Researcher: The surface this nanobody covers is mostly strands, with a short loop alongside, on a surface antigen domain-containing protein from Hyphomicrobiales.

The target sequence, possibly one domain of the protein: MSFPMGSMLPDQTTGSLSTVPFGGLLDSEDQRREKAALATALDPQGDGSTVHWENPKTGRKGSLTAVGHAYPKDSHVCRAFEGSLEDGGSVRKVAGTACTIAVGEWAVKDTATAKKA

The starting binder: EVQLVESGGGLVQPGGSLTLSCAASGFTFSSYFMAWYRQAPGKKRELVAAITSDGLEFYMDSVKGRFTISRDNAKNSVYLQMNSLRAEDTAVYYCARMQDEESGSESWGQGTLVTVSS

The predicted pose of the binder on its target:
Amino acid sequence: MSFPMGSMLPDQTTGSLSTVPFGGLLDSEDQRREKAALATALDPQGDGSTVHWENPKTGRKGSLTAVGHAYPKDSHVCRAFEGSLEDGGSVRKVAGTACTIAVGEWAVKDTATAKKA
Amino acid sequence: EVQLVESGGGLVQPGGSLTLSCAASGFTFSSYFMAWYRQAPGKKRELVAAITSDGLEFYMDSVKGRFTISRDNAKNSVYLQMNSLRAEDTAVYYCARMQDEESGSESWGQGTLVTVSS
């Protein structure tokens, strides 16, 4: 066994940096559902309708809506969005930008969250 | 034809305050989400604050409670009130639309420099 600095477990930290709007608040199945909803909501071929997701196991629900049109940036397609997360009666809101990382797959680039109610 | 002109930057001591302004023209201002971004030397441009067409305010975590975004649709203007400034807030600040009706062009202005230094 050699001495590899790079063997420190980077895979343990990727979930917390999250490619989805509410990642740090969500378990892995919540995140999978939100990621699918994000891709549907931001699809340039879509009509911009609000897309909802729900995880029946946790009871968490969310919504995502595209803001404006999709646009090219470098070799990616990007789009602004707003979204919400409902968890146990509390509601959180986010606005941000996401870009494609693969065909049909989107990752959040920037986010900002609403002031508390 | 879209123009966004930032102003109000300057040199300020830590703990100080500054108000940035952005004058917009060439589009239906009241229909767009507006945002402030900043870029420090050697860093990526980052979203600081956003405001929806209906006035809902969003902030990055490090500025919540210190910065306030606002808009005046009658004056086609967006503002950023910055209080309790810190050295890490030093950056060029840019006003931008979050929405874009045409393919992908970001209409960045020249920005306004904020320097927080003692």

Modeller: The structures and binding outcomes here all come from computation, and none is an experimental measurement. Numbering is sequential along each chain, without an antibody scheme. The binder's CDR2 lies against target residues Lys93 to Ala95 and Ala112 to Lys115, CDR1 meets target Val67 and Glu82, and CDR3 sits by target Val67 to Lys73 and Ala80. Each step mutates the baseline, meaning the best binder so far.

Researcher: Binder Glu101, in CDR3, grazes target His69. What is the expected outcome of aspartate in place of Glu101?

Modeller: Binding is likely impaired relative to the baseline, so glutamate stays. No reliable pose emerges. Aspartate keeps the charge but is one carbon shorter, so reach may matter.

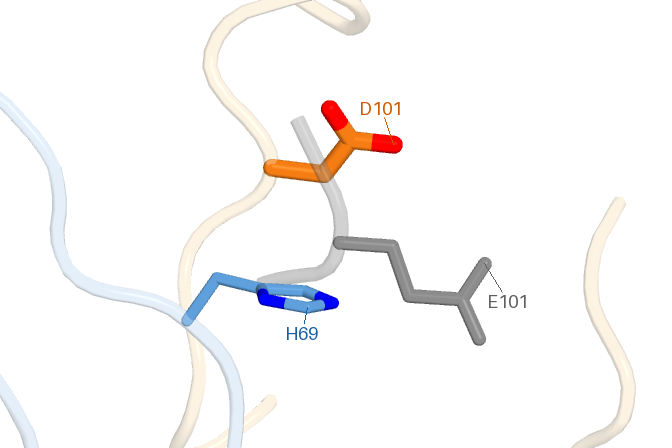
Aspartate in place of Glu101 near target His69, with the old side chain gray, the new one orange and the target blue. These views use one predicted model apiece and draw its polar contacts as dashes; the description keeps to bonds found in a majority of the models.

Researcher: Its neighbour Asp100 also only brushes target His69. Does lysine in place of Asp100 leave binding intact?

Modeller: No, it is predicted to impair binding. The variant has no dependable placement, and losing so faint a contact hardly explains the result.

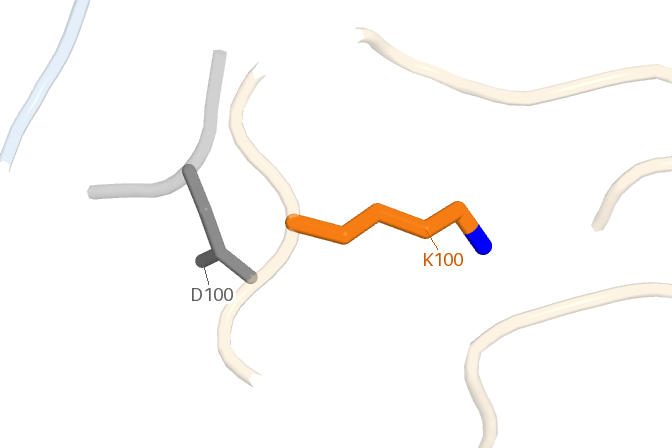
Lysine in place of Asp100, overlaid on the baseline pose, with no target residue near enough to draw.

Researcher: How would you classify asparagine in place of Asp100, at that same light contact?

Modeller: Affinity-reducing in the prediction, again with an uncertain pose. Asparagine has nearly the same shape, and both replacements remove the negative charge, which suggests that charge is useful. Asp100 stays.

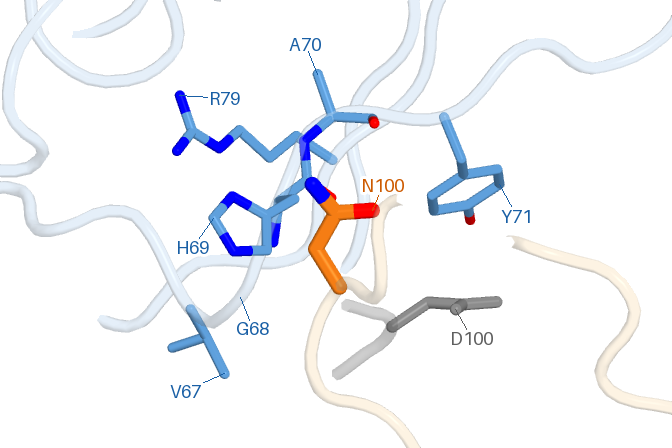
Asparagine in place of Asp100, with target Val67 through Tyr71 and Arg79.

Researcher: Binder Glu106, in CDR3, forms a salt bridge with target Lys73. If I introduce arginine in place of Glu106, does binding go down?

Modeller: Yes, predicted binding drops, and the baseline stands. There is no trustworthy pose, but putting a positive charge near that lysine would plausibly turn attraction into repulsion.

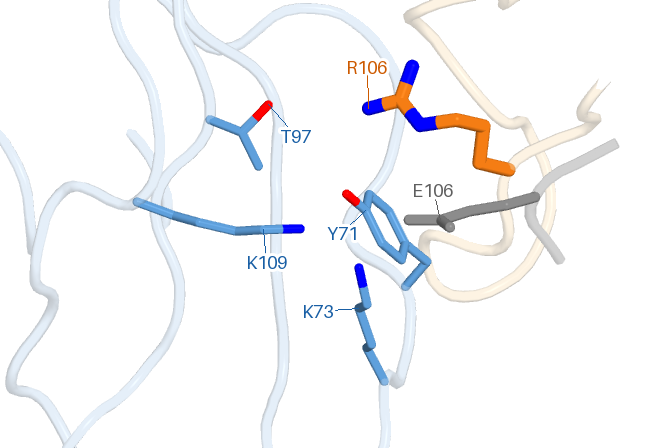
Arginine in place of Glu106, with target Tyr71, Lys73, Thr97 and Lys109.

Researcher: In CDR2, Glu57 makes a salt bridge with target Lys115. What should I expect from isoleucine in place of Glu57?

Modeller: Likely weaker binding than the baseline, so Glu57 remains. The placement is unclear. Isoleucine cannot pair with a charge, which may account for the loss.

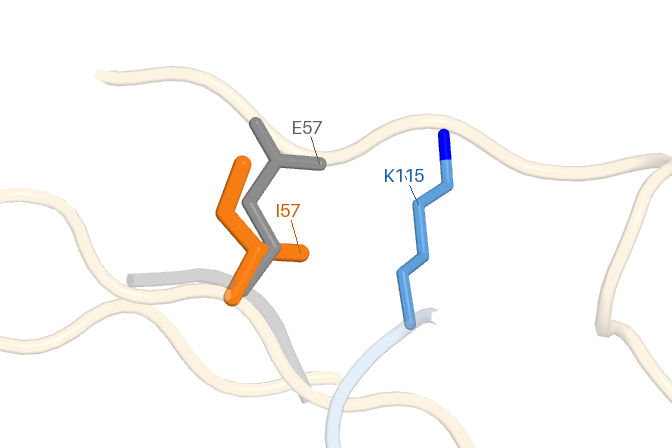
Isoleucine in place of Glu57, with target Lys115.

Researcher: Met98, in CDR3, rests against target Ala80 and Gly96. Does binding hold up with glutamate in place of Met98?

Modeller: No, modelled binding suffers, with no convincing pose. Alanine and glycine offer nothing to offset a buried charge, so this patch probably suits the nonpolar methionine, which is kept.

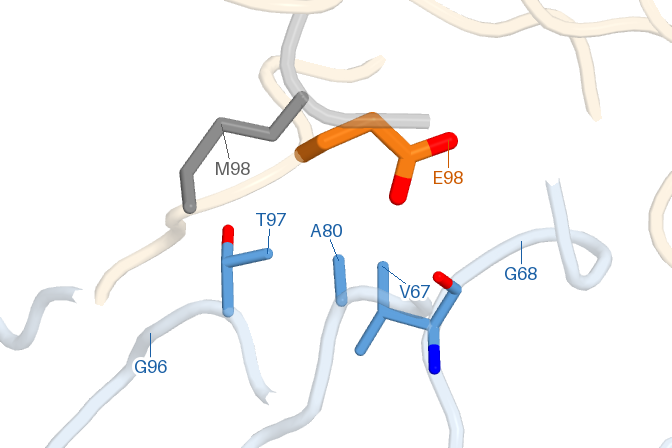
Glutamate in place of Met98, with target Val67, Gly68, Ala80, Gly96 and Thr97.

Researcher: Phe58, in CDR2, lies across target Lys93 to Ala95 and Ala112 to Ala114. Is tyrosine in place of Phe58 enhancing, reducing or neutral?

Modeller: It is predicted to enhance affinity and becomes the baseline. The ring keeps those contacts and now also touches target Glu82 and hydrogen-bonds to it. Binder Glu101 gains a hydrogen bond to target Tyr71 too. The added hydroxyl seems to supply a polar partner without sacrificing the ring's fit.

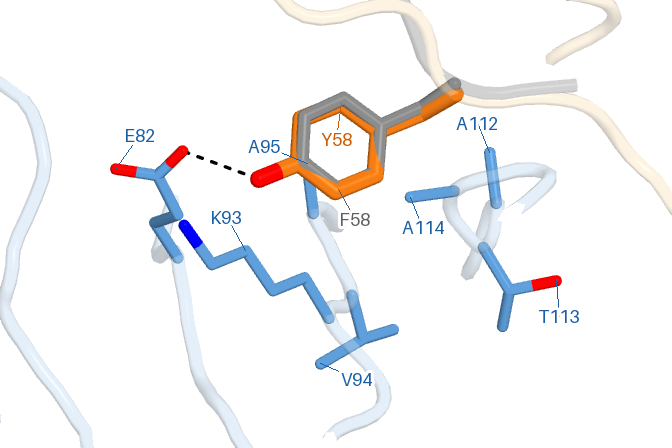
Tyrosine in place of Phe58, with target Glu82, Lys93 to Ala95 and Ala112 to Ala114.

Researcher: Phe33, in CDR1, leans on target Val67 and Glu82, while Tyr59, in CDR2, hydrogen-bonds backbone to backbone with target Thr113. With tryptophan in place of Phe33 and glutamine in place of Tyr59, does binding go down?

Modeller: Yes, it drops sharply in the prediction, and neither mutation is kept. The pose is unresolved. Extra bulk at 33 or the lost ring at 59 could be responsible, but this step cannot separate them.

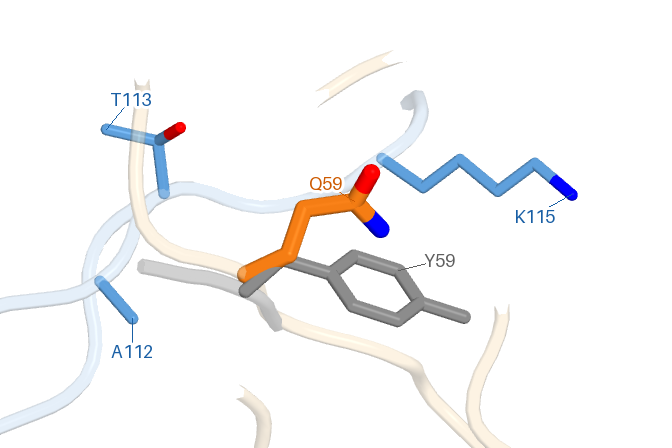
Glutamine in place of Tyr59, with target Ala112, Thr113 and Lys115.

Researcher: What is expected from lysine in place of Tyr59 alone, at that backbone pairing with target Thr113?

Modeller: Binding is likely much impaired, so Tyr59 stays. No reliable pose is available. Lysine has the same backbone groups, which points to the side chain. In the starting design the tyrosine lies against target Lys115, where another positive charge may be unwelcome.

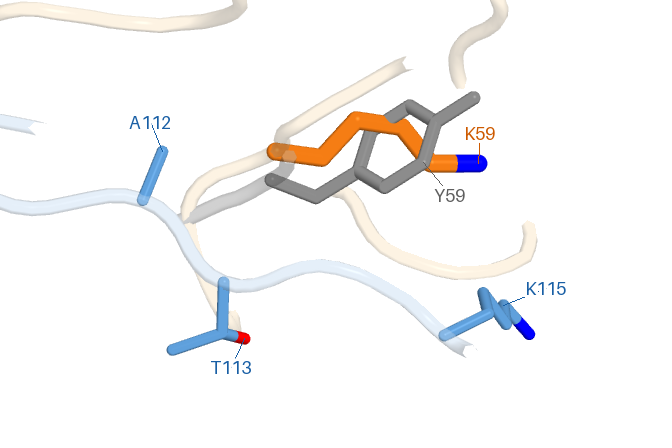
Lysine in place of Tyr59, with target Ala112, Thr113 and Lys115.

Researcher: Gln99, in CDR3, sits against target Val67 and Gly68. Does glycine in place of Gln99 leave binding intact?

Modeller: Yes, and predicted binding improves, so glycine is carried forward. It only skims target Val67, Gly68, His69 and Ala80, and binder Glu101 loses its hydrogen bond to target Tyr71. Those contacts do not explain the gain. Perhaps glycine relieves crowding or lets the loop bend more comfortably.

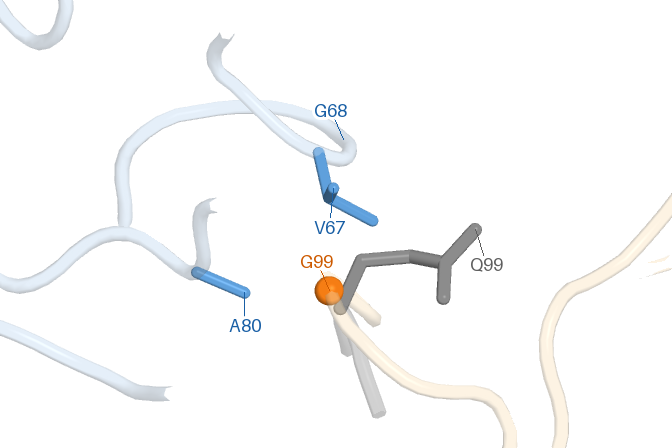
Glycine in place of Gln99, with target Val67, Gly68 and Ala80.

Researcher: Binder Tyr58 spans the target's strands and hydrogen-bonds to its Glu82. How does arginine in place of Tyr58 classify?

Modeller: As strongly affinity-reducing by prediction, with no credible pose, so tyrosine stays. Arginine could in principle pair with glutamate, but it probably replaces the ring's packing poorly and brings positive charge near target Lys93.

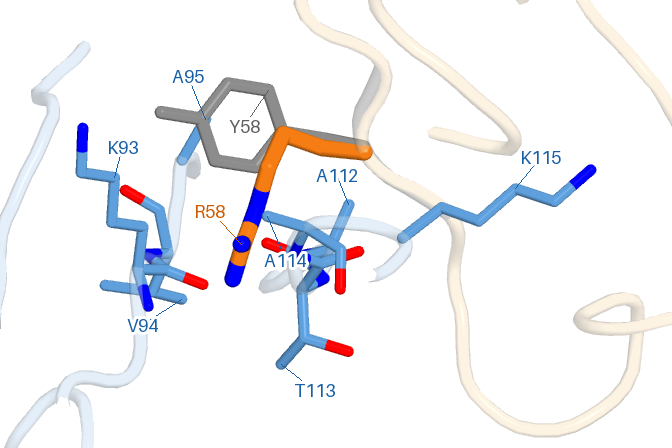
Arginine in place of Tyr58, with target Lys93 to Ala95 and Ala112 to Lys115.

Researcher: Binder Phe33 contacts target Val67 and Glu82. If I introduce methionine in place of Phe33, does binding go down?

Modeller: No, it is predicted to go up, and Met33 joins the baseline. It touches the same residues, so the contacts give no clear reason. A flexible chain may fit there better than a rigid ring.

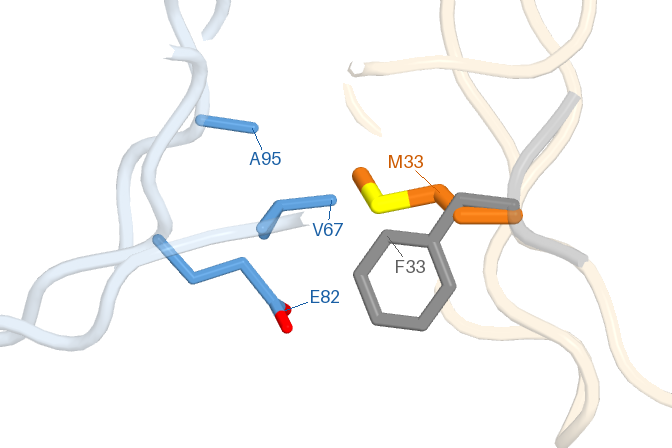
Methionine in place of Phe33, with target Val67, Glu82 and Ala95.

Researcher: Thr52, in CDR2, just reaches target Glu82, and Glu102, in CDR3, rests on target Tyr71. What is the outlook for asparagine in place of Thr52 with aspartate in place of Glu102?

Modeller: Likely improved binding, and both are carried forward. Asn52 hydrogen-bonds to target Glu82, while Asp102 stays against target Tyr71. Binder Leu56 gains contact with target Lys93 and Ala114. The framework loses hydrogen bonds from Leu47 to target Asp110 and from Lys64 to the backbone of target Ala114. The new bond may help, but neither mutation can be credited alone.

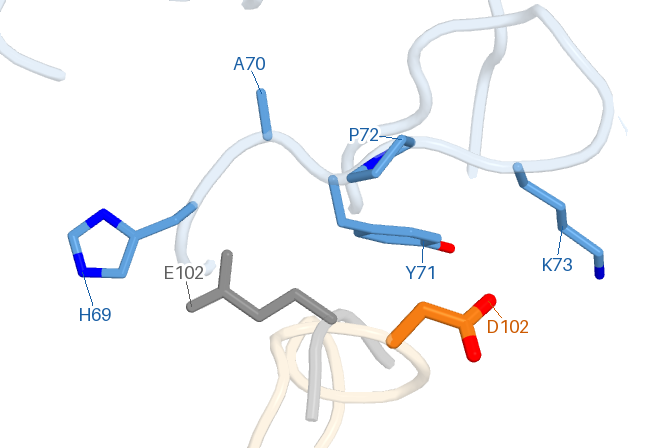
Aspartate in place of Glu102, with target His69 through Lys73.

Researcher: Ser103, in CDR3, grazes target Tyr71. Does aspartate in place of Ser103 leave binding intact?

Modeller: Yes, predicted binding is essentially untouched, and the baseline keeps serine. The aspartate makes no consistent target contact, which may be why its charge matters little.

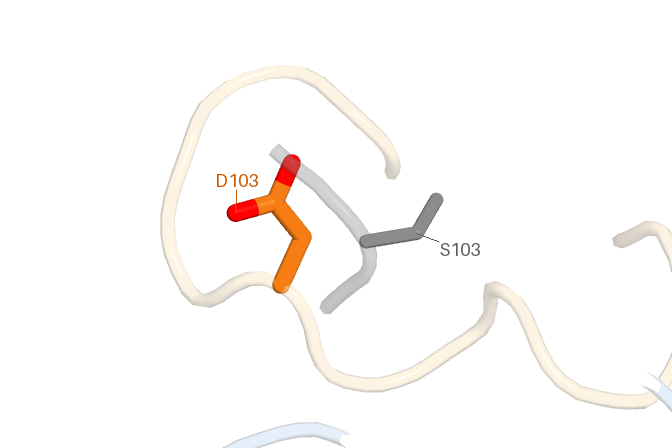
Aspartate in place of Ser103, with the baseline overlaid on the variant's pose and no target residue near enough to draw.

Researcher: Binder Gly99 lightly touches target Val67 to His69, Tyr71 and Ala80, and Ser103 brushes that same tyrosine. How would you classify leucine in place of Gly99 plus leucine in place of Ser103?

Modeller: The pair is expected to reduce affinity greatly and is set aside. Leu103 settles against target Tyr71, but Leu99 only skims target His69, Tyr71 and Ala80, and binder Leu56 loses target Ala114. Bulk at 99 may disturb the loop, consistent with glycine's earlier gain, though either leucine could contribute.

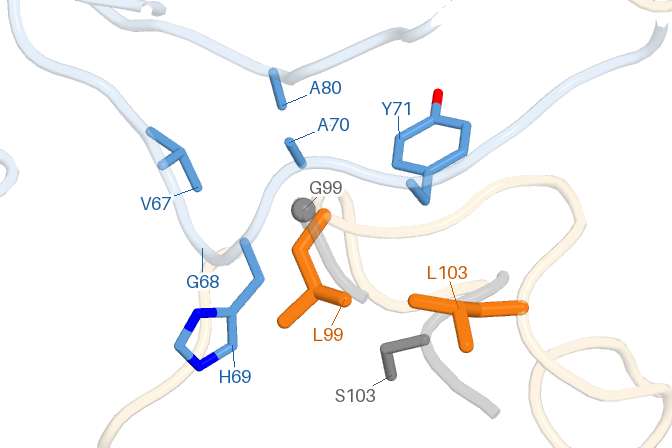
Leucines in place of Gly99 and Ser103, with target Val67 through Tyr71 and Ala80.

Researcher: Binder Tyr59 pairs with the backbone of target Thr113 and lies against target Lys115. With phenylalanine in place of Tyr59, does binding go down?

Modeller: No, modelled binding holds steady, and tyrosine is retained. Both contacts persist. Together with the lysine variant, this suggests that the ring matters and the hydroxyl is dispensable.

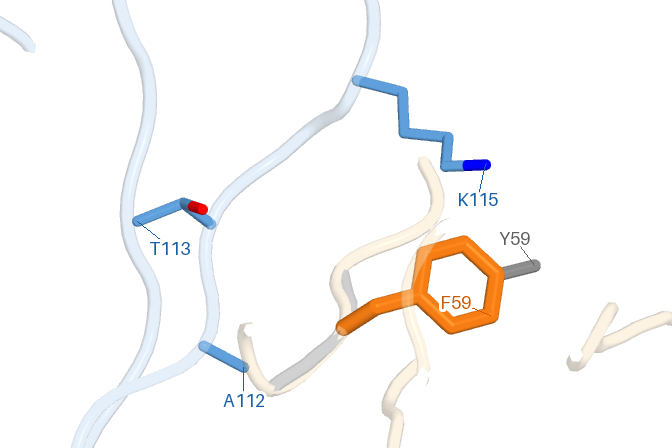
Phenylalanine in place of Tyr59, with target Ala112, Thr113 and Lys115.

Researcher: Binder Tyr58 still bonds to target Glu82 and covers the neighbouring strands. What is expected from tryptophan in place of Tyr58?

Modeller: Binding is likely far weaker, so the baseline stands. The binder shifts, and Trp58 rests only on target Ala95. Binder Met33 and Asn52 lose their interactions with target Glu82, and binder Leu56 leaves target Lys93. The larger ring probably cannot fit without displacing its neighbours.

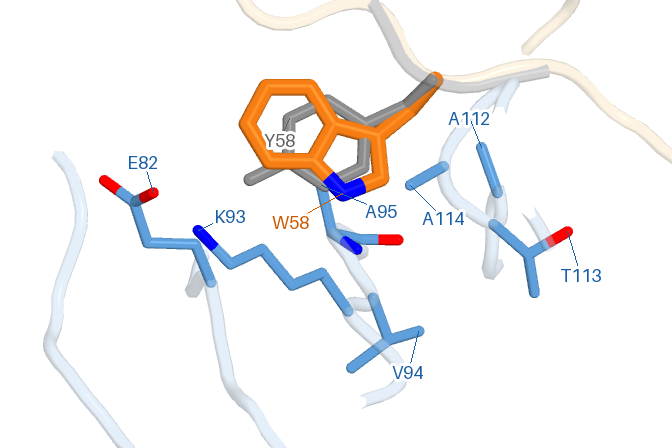
Tryptophan in place of Tyr58, with target Glu82, Lys93 to Ala95 and Ala112 to Ala114.

Researcher: Which design ranks highest overall?

Modeller: The one carrying Met33, Asn52, Tyr58, Gly99 and Asp102. Its predicted binding is far better than the starting design's, and its interface is modelled with confidence.

Its sequence: EVQLVESGGGLVQPGGSLTLSCAASGFTFSSYMMAWYRQAPGKKRELVAAINSDGLEYYMDSVKGRFTISRDNAKNSVYLQMNSLRAEDTAVYYCARMGDEDSGSESWGQGTLVTVSS

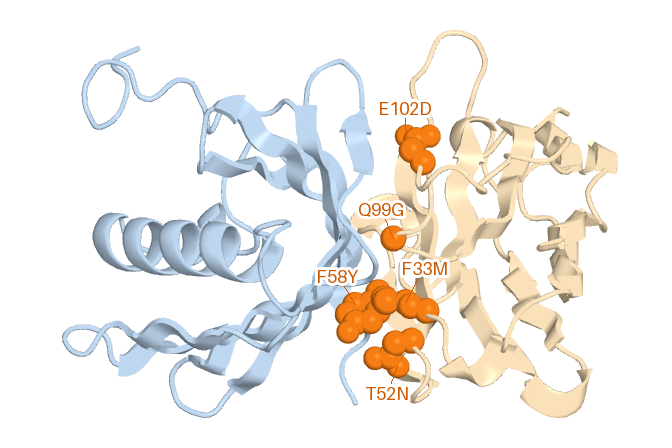
The whole final complex, with the target pale blue, the binder pale orange and side chains that differ from the start as orange spheres.

Researcher: What does this target want from a binder?

Modeller: The predictions favor an interface centred on CDR2. Tyrosine at binder position 58 covers the strands and hydrogen-bonds to target Glu82, as does Asn52. Position 59 suits tyrosine or phenylalanine, lying against target Lys115 while its backbone pairs with target Thr113. Binder Leu47, Leu56 and Lys64 add surrounding contacts.

They also favor flexible, nonpolar methionines at binder positions 33 and 98, and glycine at 99. Binder Asp102 rests on target Tyr71, though its merit is inseparable from Asn52's. The binder's acidic Glu57, Asp100, Glu101 and Glu106 outrank the replacements tried, although none is a main contact in the final model.

They disfavor arginine or tryptophan at 58, lysine at 59, a negative charge at 98, and leucines together at 99 and 103.